The starting design was a 93-residue minibinder that laid two helices against a DinB-like domain-containing protein from the Bacteroidota/Chlorobiota group.

Target sequence: MDQFGYLVDEITALRTVVDGLPDEILGGRPEPDALTMKELYGAIATLDAEVRRTRVDRIVDEEEPDLAPVDVDAEVYDAGWNDRAIDDILQEVKGARRALTERLETLPLDAWHRAATLEDETLTLFGLVHRMTKNDFQRLRDLGYRLHGAHLSEDDEPLPT

Starting binder sequence: DEEIRKELKKELLILEKDIMELPEEFLKEIKEFEKRFEEREKKRAKDDDDDEEKRKKRRERSERQVDTMRYMHKYFEMSVRRFIDAFMKKLDN

Folding the sequences together gives this model.
Amino acid sequence: MDQFGYLVDEITALRTVVDGLPDEILGGRPEPDALTMKELYGAIATLDAEVRRTRVDRIVDEEEPDLAPVDVDAEVYDAGWNDRAIDDILQEVKGARRALTERLETLPLDAWHRAATLEDETLTLFGLVHRMTKNDFQRLRDLGYRLHGAHLSEDDEPLPT
Amino acid sequence: DEEIRKELKKELLILEKDIMELPEEFLKEIKEFEKRFEEREKKRAKDDDDDEEKRKKRRERSERQVDTMRYMHKYFEMSVRRFIDAFMKKLDN
């Protein structure tokens, strides 16, 4: 738990950043194809609870499984996340991450060297976690940029991309 | 077994090298964001319609965004370091 518990604390810290933002901002879609802030959090929860958990379980239980690629952003787009209160979404994010990290902590050391194939690339379970860590960084960075973009609207010019 | 531990230690060191550069890249992005904000404020200072209350609100919003990004950078770096250290101990035991 302590080894991976910091990932749960990370999500909890993000709660303080969204505190005080109105629901219209959190559920607002900046462009027709973009995720809302609520959907960005929903994507993290869906990754942990469904995509990543399934991949971990399969690599442990099967010999070199062929893991399906998943477009989680497409799954969460307009899928009901915007109808939920932000506090409920954040609790789901926290719960999904906690369940994933608890699963990983139960695994024996030799499980971490087991292999799977993802998009024609062979990865160990450790390699899969390495990919998840990089993806988490990117998603948290993107969320940080989006979190205050709505505050810069109306009387301000858009920031350059 | 000792061979598995040896291979996982190699993978952990690769992760350490690959991942620990990401916070430094993010810090550079934060600094670039601050530079662009100041450049925009210089252009707006030439605008007769700009006033002190609007400048104050824009700066407060920009500072909150920068604070958020700095917090995430610091938290990510600390979090990944803890993971690396904890897993290394697992490999040594």
């Amino acid at each position: 738990m302590d080894q991976f518990g910091y990932l749960v604390d990370e999500i909890t810290a993000l709660r303080t950043v969204v505190d005080g933002l109105p629901d219209e901002i959190l559920g607002g879609r900046p462009e027709p194809d973009a995720l809302t802030m609520k959907e960005l959090y929903g994507a993290i929860a869906t990754l942990d609870a469904e995509v990543r958990r399934t991949r971990v379980d399969r690599i442990v239980d099967e010999e070199e499984p062929d893991l399906a690629p998943v477009d989680v952003d497409a799954e969460v787009y307009d899928a009901g996340w915007n109808d939920r209160a932000i506090d409920d979404i954040l609790q789901e994010v926290k719960g999904a991450r906690r369940a994933l990290t608890e699963r990983l902590e139960t695994l024996p050391l030799d499980a971490w060297h087991r292999a799977a194939t993802l998009e024609d690339e062979t990865l160990t379970l450790f390699g899969l976690v390495h990919r998840m860590t990089k993806n988490d960084f990117q998603r948290l960075r993107d969320l940080g940029y989006r979190l205050h973009g709505a505050h810069l609207s109306e009387d301000d010019e858009p920031l350059p991309t | 077994d000792e061979e598995i531990r040896k291979e996982l230690k190699k993978e952990l060191l690769i992760l350490e090298k690959d991942i620990m550069e990401l916070p430094e890249e993010f810090l550079k992005e934060i600094k670039e964001f601050e530079k662009r904000f100041e450049e925009r404020e210089k252009k707006r200072a030439k605008d007769d319609d700009d006033d002190e209350e609007k400048r104050k609100k824009r700066r407060e919003r920009s500072e909150r965004q920068v604070d958020t990004m700095r917090y995430m950078h610091k938290y990510f770096e600390m979090s990944v370091r803890r993971f690396i250290d904890a897993f290394m101990k697992k490999l040594d035991n």

The binder's first helix ran from the target's Leu109 and Trp112, past Phe126, His130 and Phe137, to Arg141 and an acidic loop around Glu157. The second returned alongside it, passing the target's Val17, Tyr6 and Phe4 and ending back at Leu109. All structures and binding effects described here were evaluated in silico, and none was measured. Each mutant was a set of binder substitutions made on the incumbent, the best design up to that point.

The first mutant, Glu29Tyr with Leu91Trp, scored below the starting design. Glu29 had formed a salt bridge with target Arg141 and a hydrogen bond with Tyr145, whereas the uncharged tyrosine only rested against Tyr145. Trp91 extended its reach from target Leu109 to Trp112 and Phe126, but the binder shifted, and the added bulk apparently did not compensate.

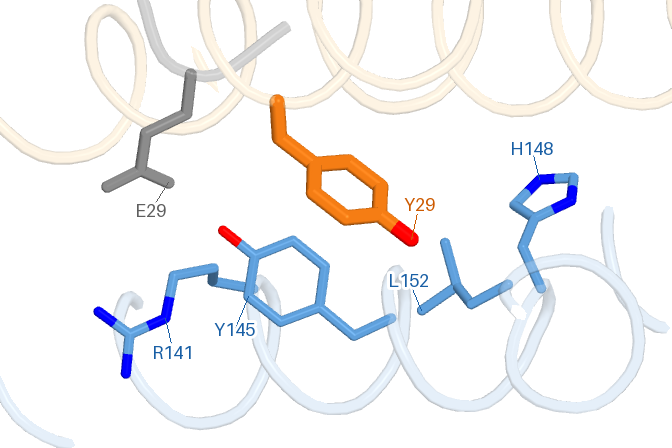
Glu29Tyr beside target Arg141 and Tyr145, with the old side chain in gray, the new one in orange and target residues in blue. These views use one predicted model apiece and draw its polar contacts as dashes; the text follows the consensus of the predictions, so the two can differ.

Leu15Met, Met72Ser and Ser79Gln together scored about level with the incumbent, which was retained. Met15 kept the leucine's contacts with target Phe126 and His130 and added Thr133. Ser72 gave up the methionine's packing against target Leu14 and Gly144, and Gln79 stayed on Tyr6 without the backbone hydrogen bond. Gains and losses may have cancelled.

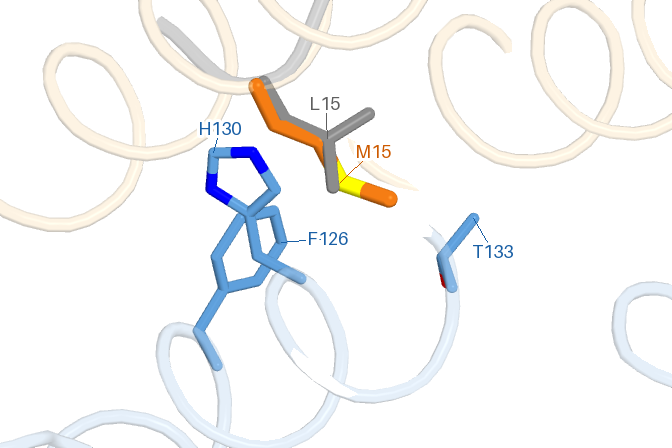
Leu15Met with target Phe126, His130 and Thr133.

The calculation strongly disfavored Glu11Arg, Leu15Ile and Arg64Glu. No reliable binding arrangement emerged, leaving only the old contacts as a guide. Glu11 had hydrogen-bonded to target Thr124 and, like Leu15, leaned on Phe126, so reversing its charge while reshaping its neighbor may have upset that patch. Arg64 had no consistent partner.

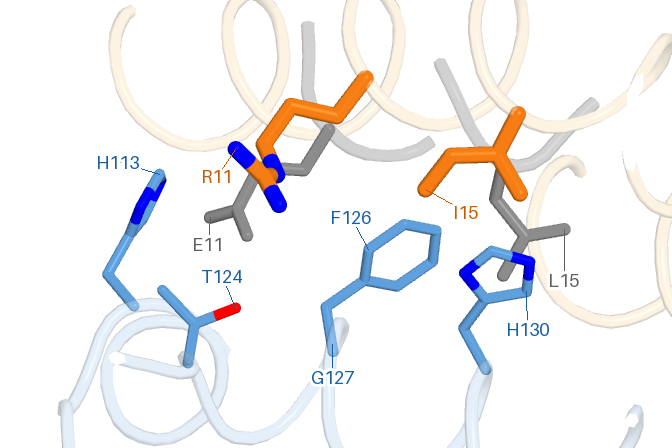
Glu11Arg and Leu15Ile near target Thr124, Phe126 and His130.

Phe76Leu with Phe83Tyr underperformed by a wide margin in silico. The smaller Leu76 held target Phe137 but lost Thr133. Tyr83 left target Phe126 and Val129 for Tyr6 and Thr133, making a backbone hydrogen bond with Tyr6, while binder Leu8 came away from target Leu109 and Trp112. A hydroxyl may be awkward in the greasy site Phe83 had filled.

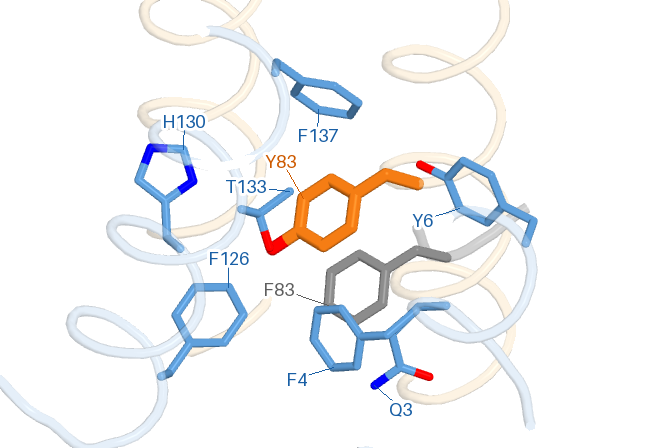
Phe83Tyr among target Phe4, Tyr6, Phe126 and Thr133.

Leu15Val, Tyr75Leu and Phe87Ser scored below the incumbent. Each shortened a side chain: Val15 lost target Phe126, Leu75 merely grazed the surface where tyrosine had covered Asp9 and Glu10, and Ser87 relinquished Leu109 and Trp112. New hydrogen bonds elsewhere seemingly could not replace that packing.

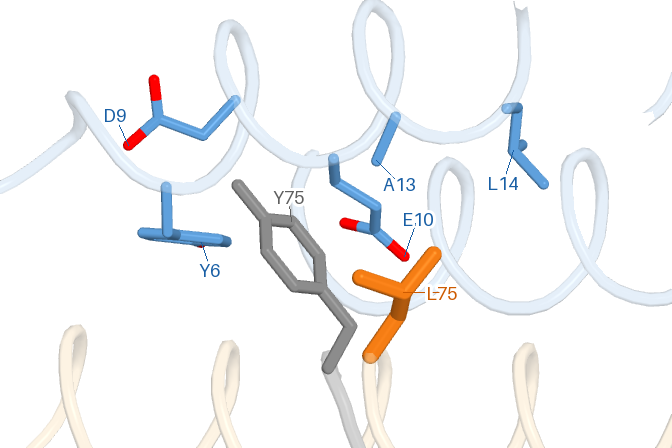
Tyr75Leu beside target Asp9, Glu10 and Ala13.

Arg58Lys with His73Leu outperformed the starting design in silico and became the incumbent. Neither original residue had held a steady contact. Lys58 now formed a salt bridge with Asp155 in the target's acidic loop, and Leu73 brushed target Phe137. Binder Leu8 also reached target Phe126, and binder Phe37 met His151. The new charge pair was a plausible contributor, though neither substitution was tested alone.

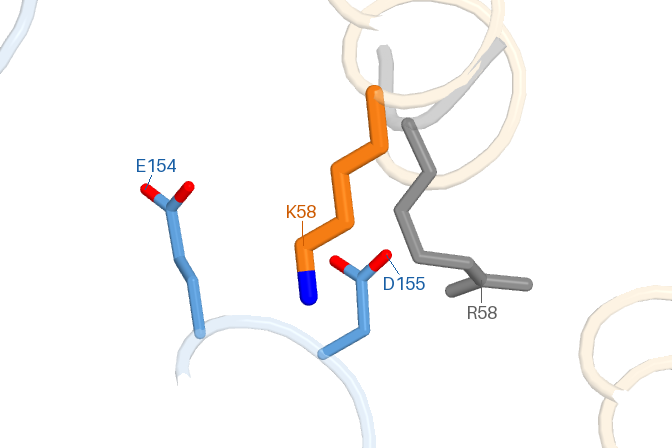
Arg58Lys near target Glu154 and Asp155, with the old binder laid onto the new pose.

On this new background, Leu15Val, Arg44Val and Val80Thr scored far lower, and the model found no convincing placement. Arg44 had paired with target Asp155 and Asp156, which valine cannot do. Leu15 had covered target Phe126 and His130, while Val80 had only skimmed Thr133. Valine and threonine, which branch close to the backbone, also tend to be poorer helix formers.

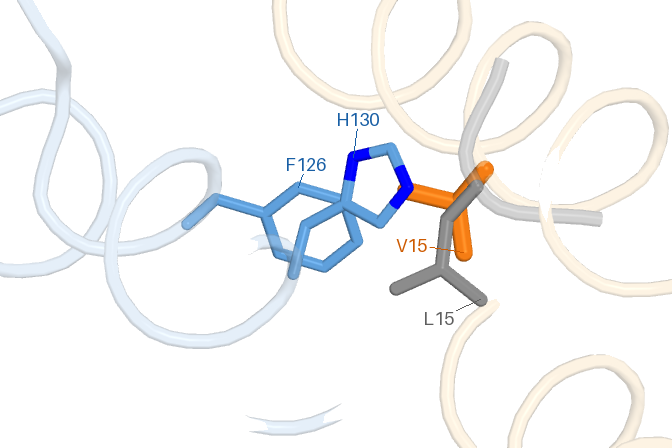
Leu15Val with target Phe126 and His130.

Glu41Asp with Phe76Gln was disfavored by the calculation. Shortening Glu41 removed a close approach to the like-charged target Asp155, which would ordinarily help. Gln76, however, put a polar amide against target Phe137 and Leu140 and exchanged Thr133 for Glu10, while binder Ile19 lost its hold on target His130, Thr133 and Lys134. Losing the aromatic ring seemed the likelier cost.

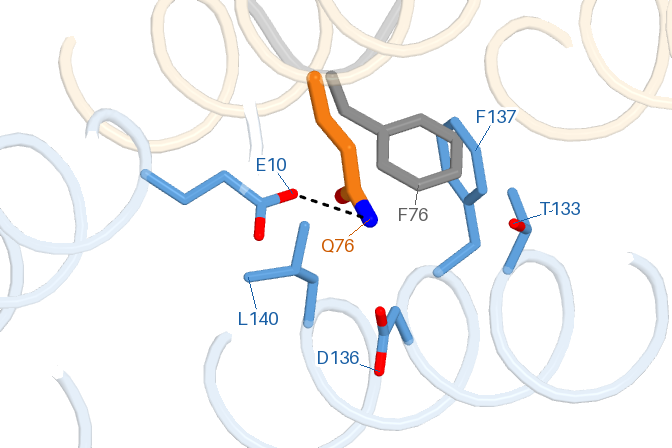
Phe76Gln among target Glu10, Thr133, Phe137 and Leu140.

Pro23Met with Phe83Tyr underperformed in silico. Methionine touched target Phe137 just as proline had, but Tyr83 traded Phe4 and Phe126 for Gln3. The binder moved, and its Glu11 lost the hydrogen bond to target Thr124. Tyrosine had again drawn position 83 away from Phe126, strengthening the suspicion that this site preferred an unadorned ring.

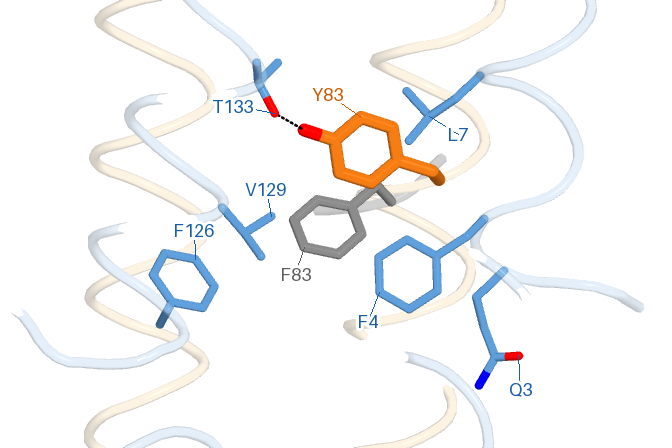
Phe83Tyr near target Gln3, Phe4 and Phe126.

Leu15Asp, Thr68Ile and Val80Gln fell far below the incumbent in score, with no dependable docked structure. Aspartate would have brought a negative charge to the spot where leucine lay on target Phe126 and His130, a potentially costly thing to bury. Thr68 had sat against target Thr16 and Val17, and Val80 at the edge of Thr133, so other causes remained possible.

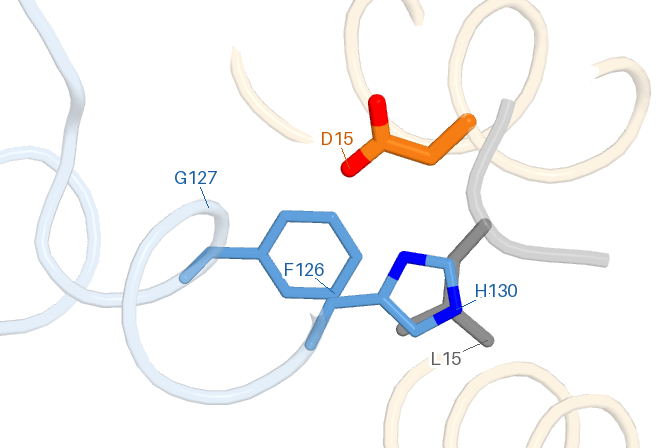
Leu15Asp beside target Phe126, Gly127 and His130.

Ile19Gln, Phe33Ile, Arg44Tyr and Arg61Glu were heavily disfavored by the calculation. Ile19 had nestled against target His130, Thr133 and Lys134, and glutamine kept only glancing contact with the latter two. Ile33 retained target His148 but lost Tyr145. Replacing the arginines removed salt bridges to target Glu154, Asp155 and Asp156, so both packing and charge pairing had thinned.

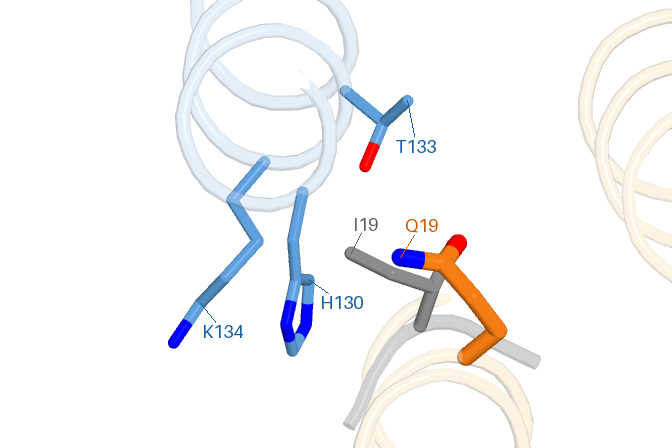
Ile19Gln with target His130, Thr133 and Lys134.

Lys58His, Tyr71Ala and Leu91Pro also scored far below the incumbent, and their binding mode was left unresolved. Mostly neutral histidine would be a weak stand-in for the lysine paired with target Asp155, and alanine removed the ring that had covered target Ala13. Proline could have disrupted the helix end where Leu91 met target Leu109.

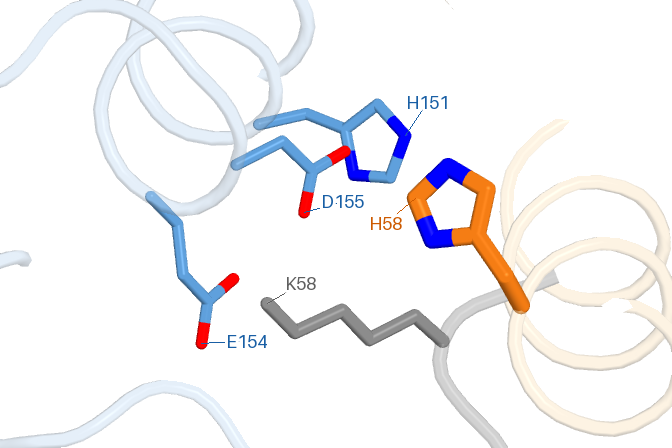
Lys58His near target His151, Glu154 and Asp155, with the mutant laid onto the earlier design's pose.

The calculation favored Pro23Val, Arg61Leu and Lys90Met, and all three were carried forward. Lys90 had scarcely reached target Leu109, whereas methionine settled against both Leu109 and Trp112, a natural fit for a flexible nonpolar chain. Leu61 lay against target His151, giving up arginine's salt bridge to Glu154 and hydrogen bond to the Gly20 backbone. Val23 only brushed target Phe137, and binder Arg36 gained a salt bridge with target Glu157. Not every charge pair, it seemed, was essential.

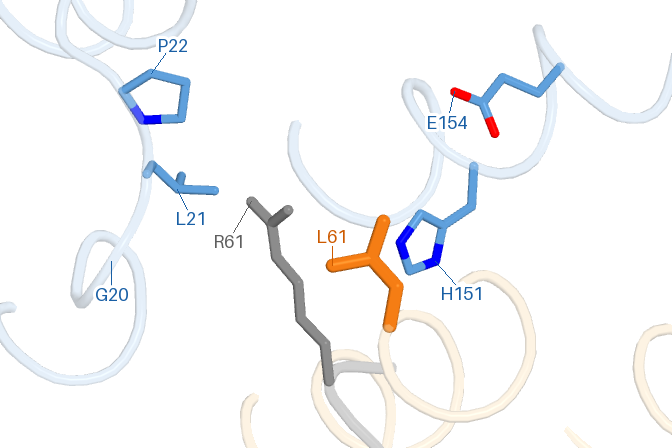
Arg61Leu near target Gly20, His151 and Glu154.

Leu15Ile, Phe26Val, Glu29Asp and Arg40Glu underperformed that incumbent badly in silico. Ile15 and Val26 kept their partners, although valine offered target Phe137 and Arg141 less surface, and Asp29 preserved the bonds to Arg141 and Tyr145. The clearest change was at Glu40, which lost arginine's salt bridge to target Asp155, as did binder Arg44. Adding negative charge opposite an acidic loop may have loosened that end.

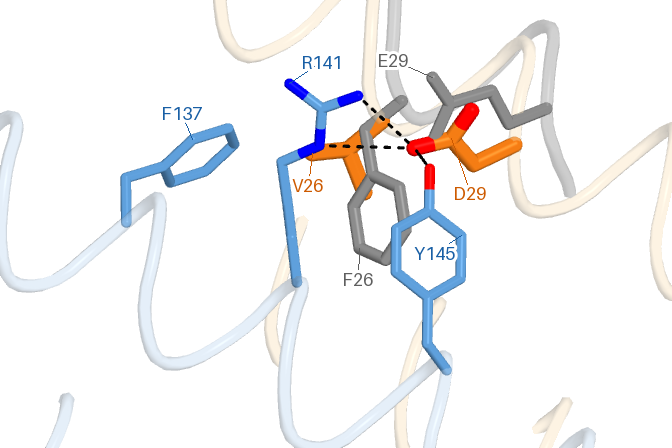
Phe26Val and Glu29Asp beside target Phe137, Arg141 and Tyr145.

For Leu8Glu, Glu11Asp, Lys58Glu and Leu73His, the score dropped sharply and no credible complex was predicted. Leu8 had sat among target Leu109, Trp112 and Phe126, an unwelcoming place for a carboxylate. Asp11 might have been too short to reach target Thr124, and Glu58 would have faced the like-charged target Glu154. His73 undid an earlier substitution at the fringe of target Phe137.

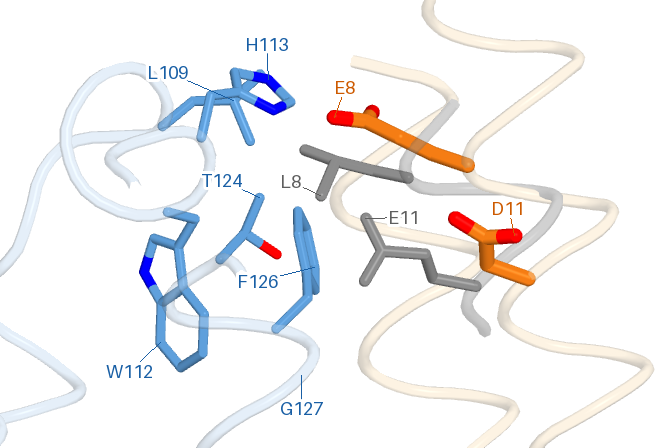
Leu8Glu and Glu11Asp near target Leu109, Trp112, Thr124 and Phe126.

Val23Leu, Glu29Asn, Arg40Gly and Phe87Tyr were strongly disfavored by the calculation, which could not place the binder with confidence. Asn29 and Gly40 removed the charges that had paired with target Arg141 and Asp155, and glycine tends to weaken helices. Tyr87 added a hydroxyl where phenylalanine had met target Trp112 and Phe126. Val23 had made only a marginal contact.

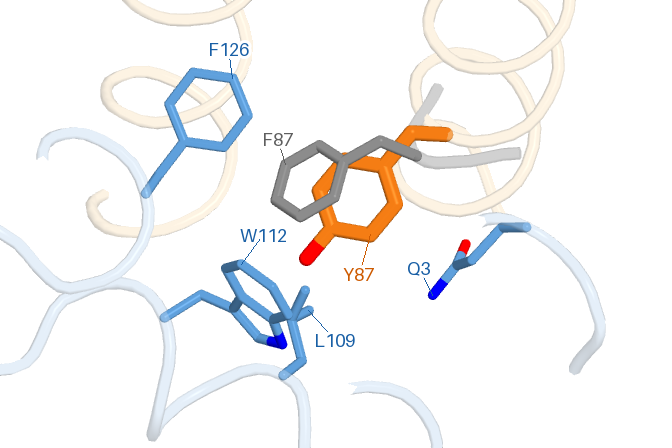
Phe87Tyr among target Leu109, Trp112 and Phe126.

Leu15His, Phe33Leu, Leu61Asn and Arg64Lys scored above the incumbent and replaced it. His15 kept target Phe126 and His130, reached Thr133 and hydrogen-bonded to His130, so its ring supplied both packing and a polar partner. Leu33 moved from target His148 to Leu159, and binder Phe37 took up His148. Asn61 stayed on target His151, while Lys64 lost a hydrogen bond to the target Asp19 backbone. Binder Phe83 and Phe87 gained target Trp112 and Leu109, respectively. Histidine was an appealing explanation, but the gain belonged to the whole set.

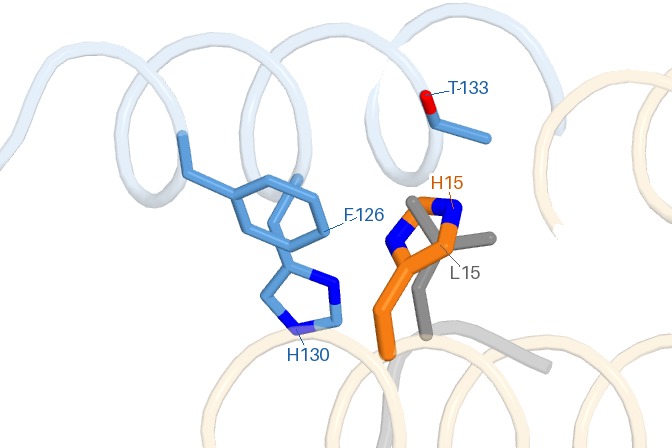
Leu15His with target Phe126, His130 and Thr133.

His15Ala, Leu22Asp and Phe26Thr underperformed steeply in silico. Ala15 lost target Thr133 and the hydrogen bond to His130. Asp22 gained a salt bridge with target Lys134 but put a charge against Phe137, where Thr26 also offered less cover than phenylalanine. Binder Glu29 lost its salt bridge to target Arg141. The new charge pairing apparently could not repay these losses.

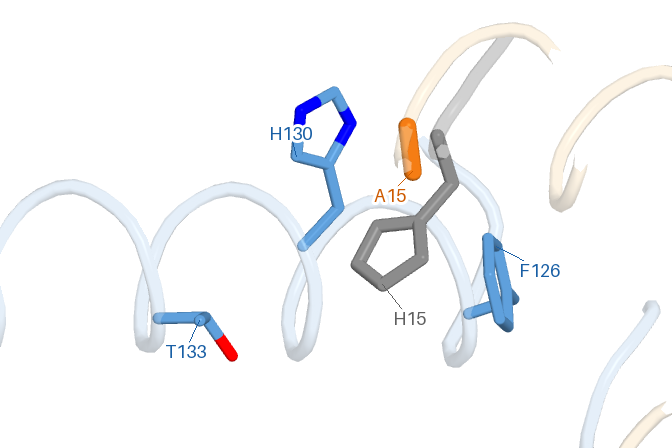
His15Ala beside target Phe126, His130 and Thr133.

The best design overall was therefore the mutant that introduced His15. It scored far above the start, with a confidently predicted interface, and carried Leu15His, Pro23Val, Phe33Leu, Arg58Lys, Arg61Asn, Arg64Lys, His73Leu and Lys90Met.

Final binder sequence: DEEIRKELKKELLIHEKDIMELVEEFLKEIKELEKRFEEREKKRAKDDDDDEEKRKKKRENSEKQVDTMRYMLKYFEMSVRRFIDAFMKMLDN

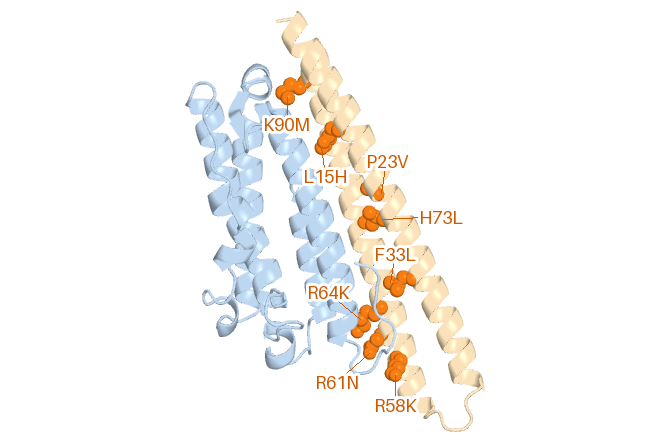
The whole final complex, with the target in pale blue, the binder in pale orange and side chains that differ from the start as orange spheres.

Because substitutions always came in groups, preferences at single positions remained inferences. The predictions favored nonpolar cover for the target's Leu109, Trp112 and Phe126, supplied by binder Leu8, Phe83, Phe87, Met90 and Leu91. They likewise favored binder Ile19, Leu22, Phe26 and Phe76 along the target's Thr133, Lys134 and Phe137. At binder position 15, histidine, leucine and methionine were all compatible with target Phe126 and His130, with histidine adding a hydrogen bond. Valine, isoleucine, alanine and aspartate appeared there only in disfavored mutants.

Around that core, the predictions favored keeping binder Glu11 for target Thr124 and binder Glu29 for target Arg141 and Tyr145. They also favored positive residues facing the target's acidic loop, though the pairings varied and only binder Arg36 with target Glu157 remained at the end. The changes to avoid, by these calculations, were shrinking the large packing residues, adding hydroxyls to binder Phe83 or Phe87, putting carboxylates against the target's aromatic rings and turning negative charge toward its acidic loop.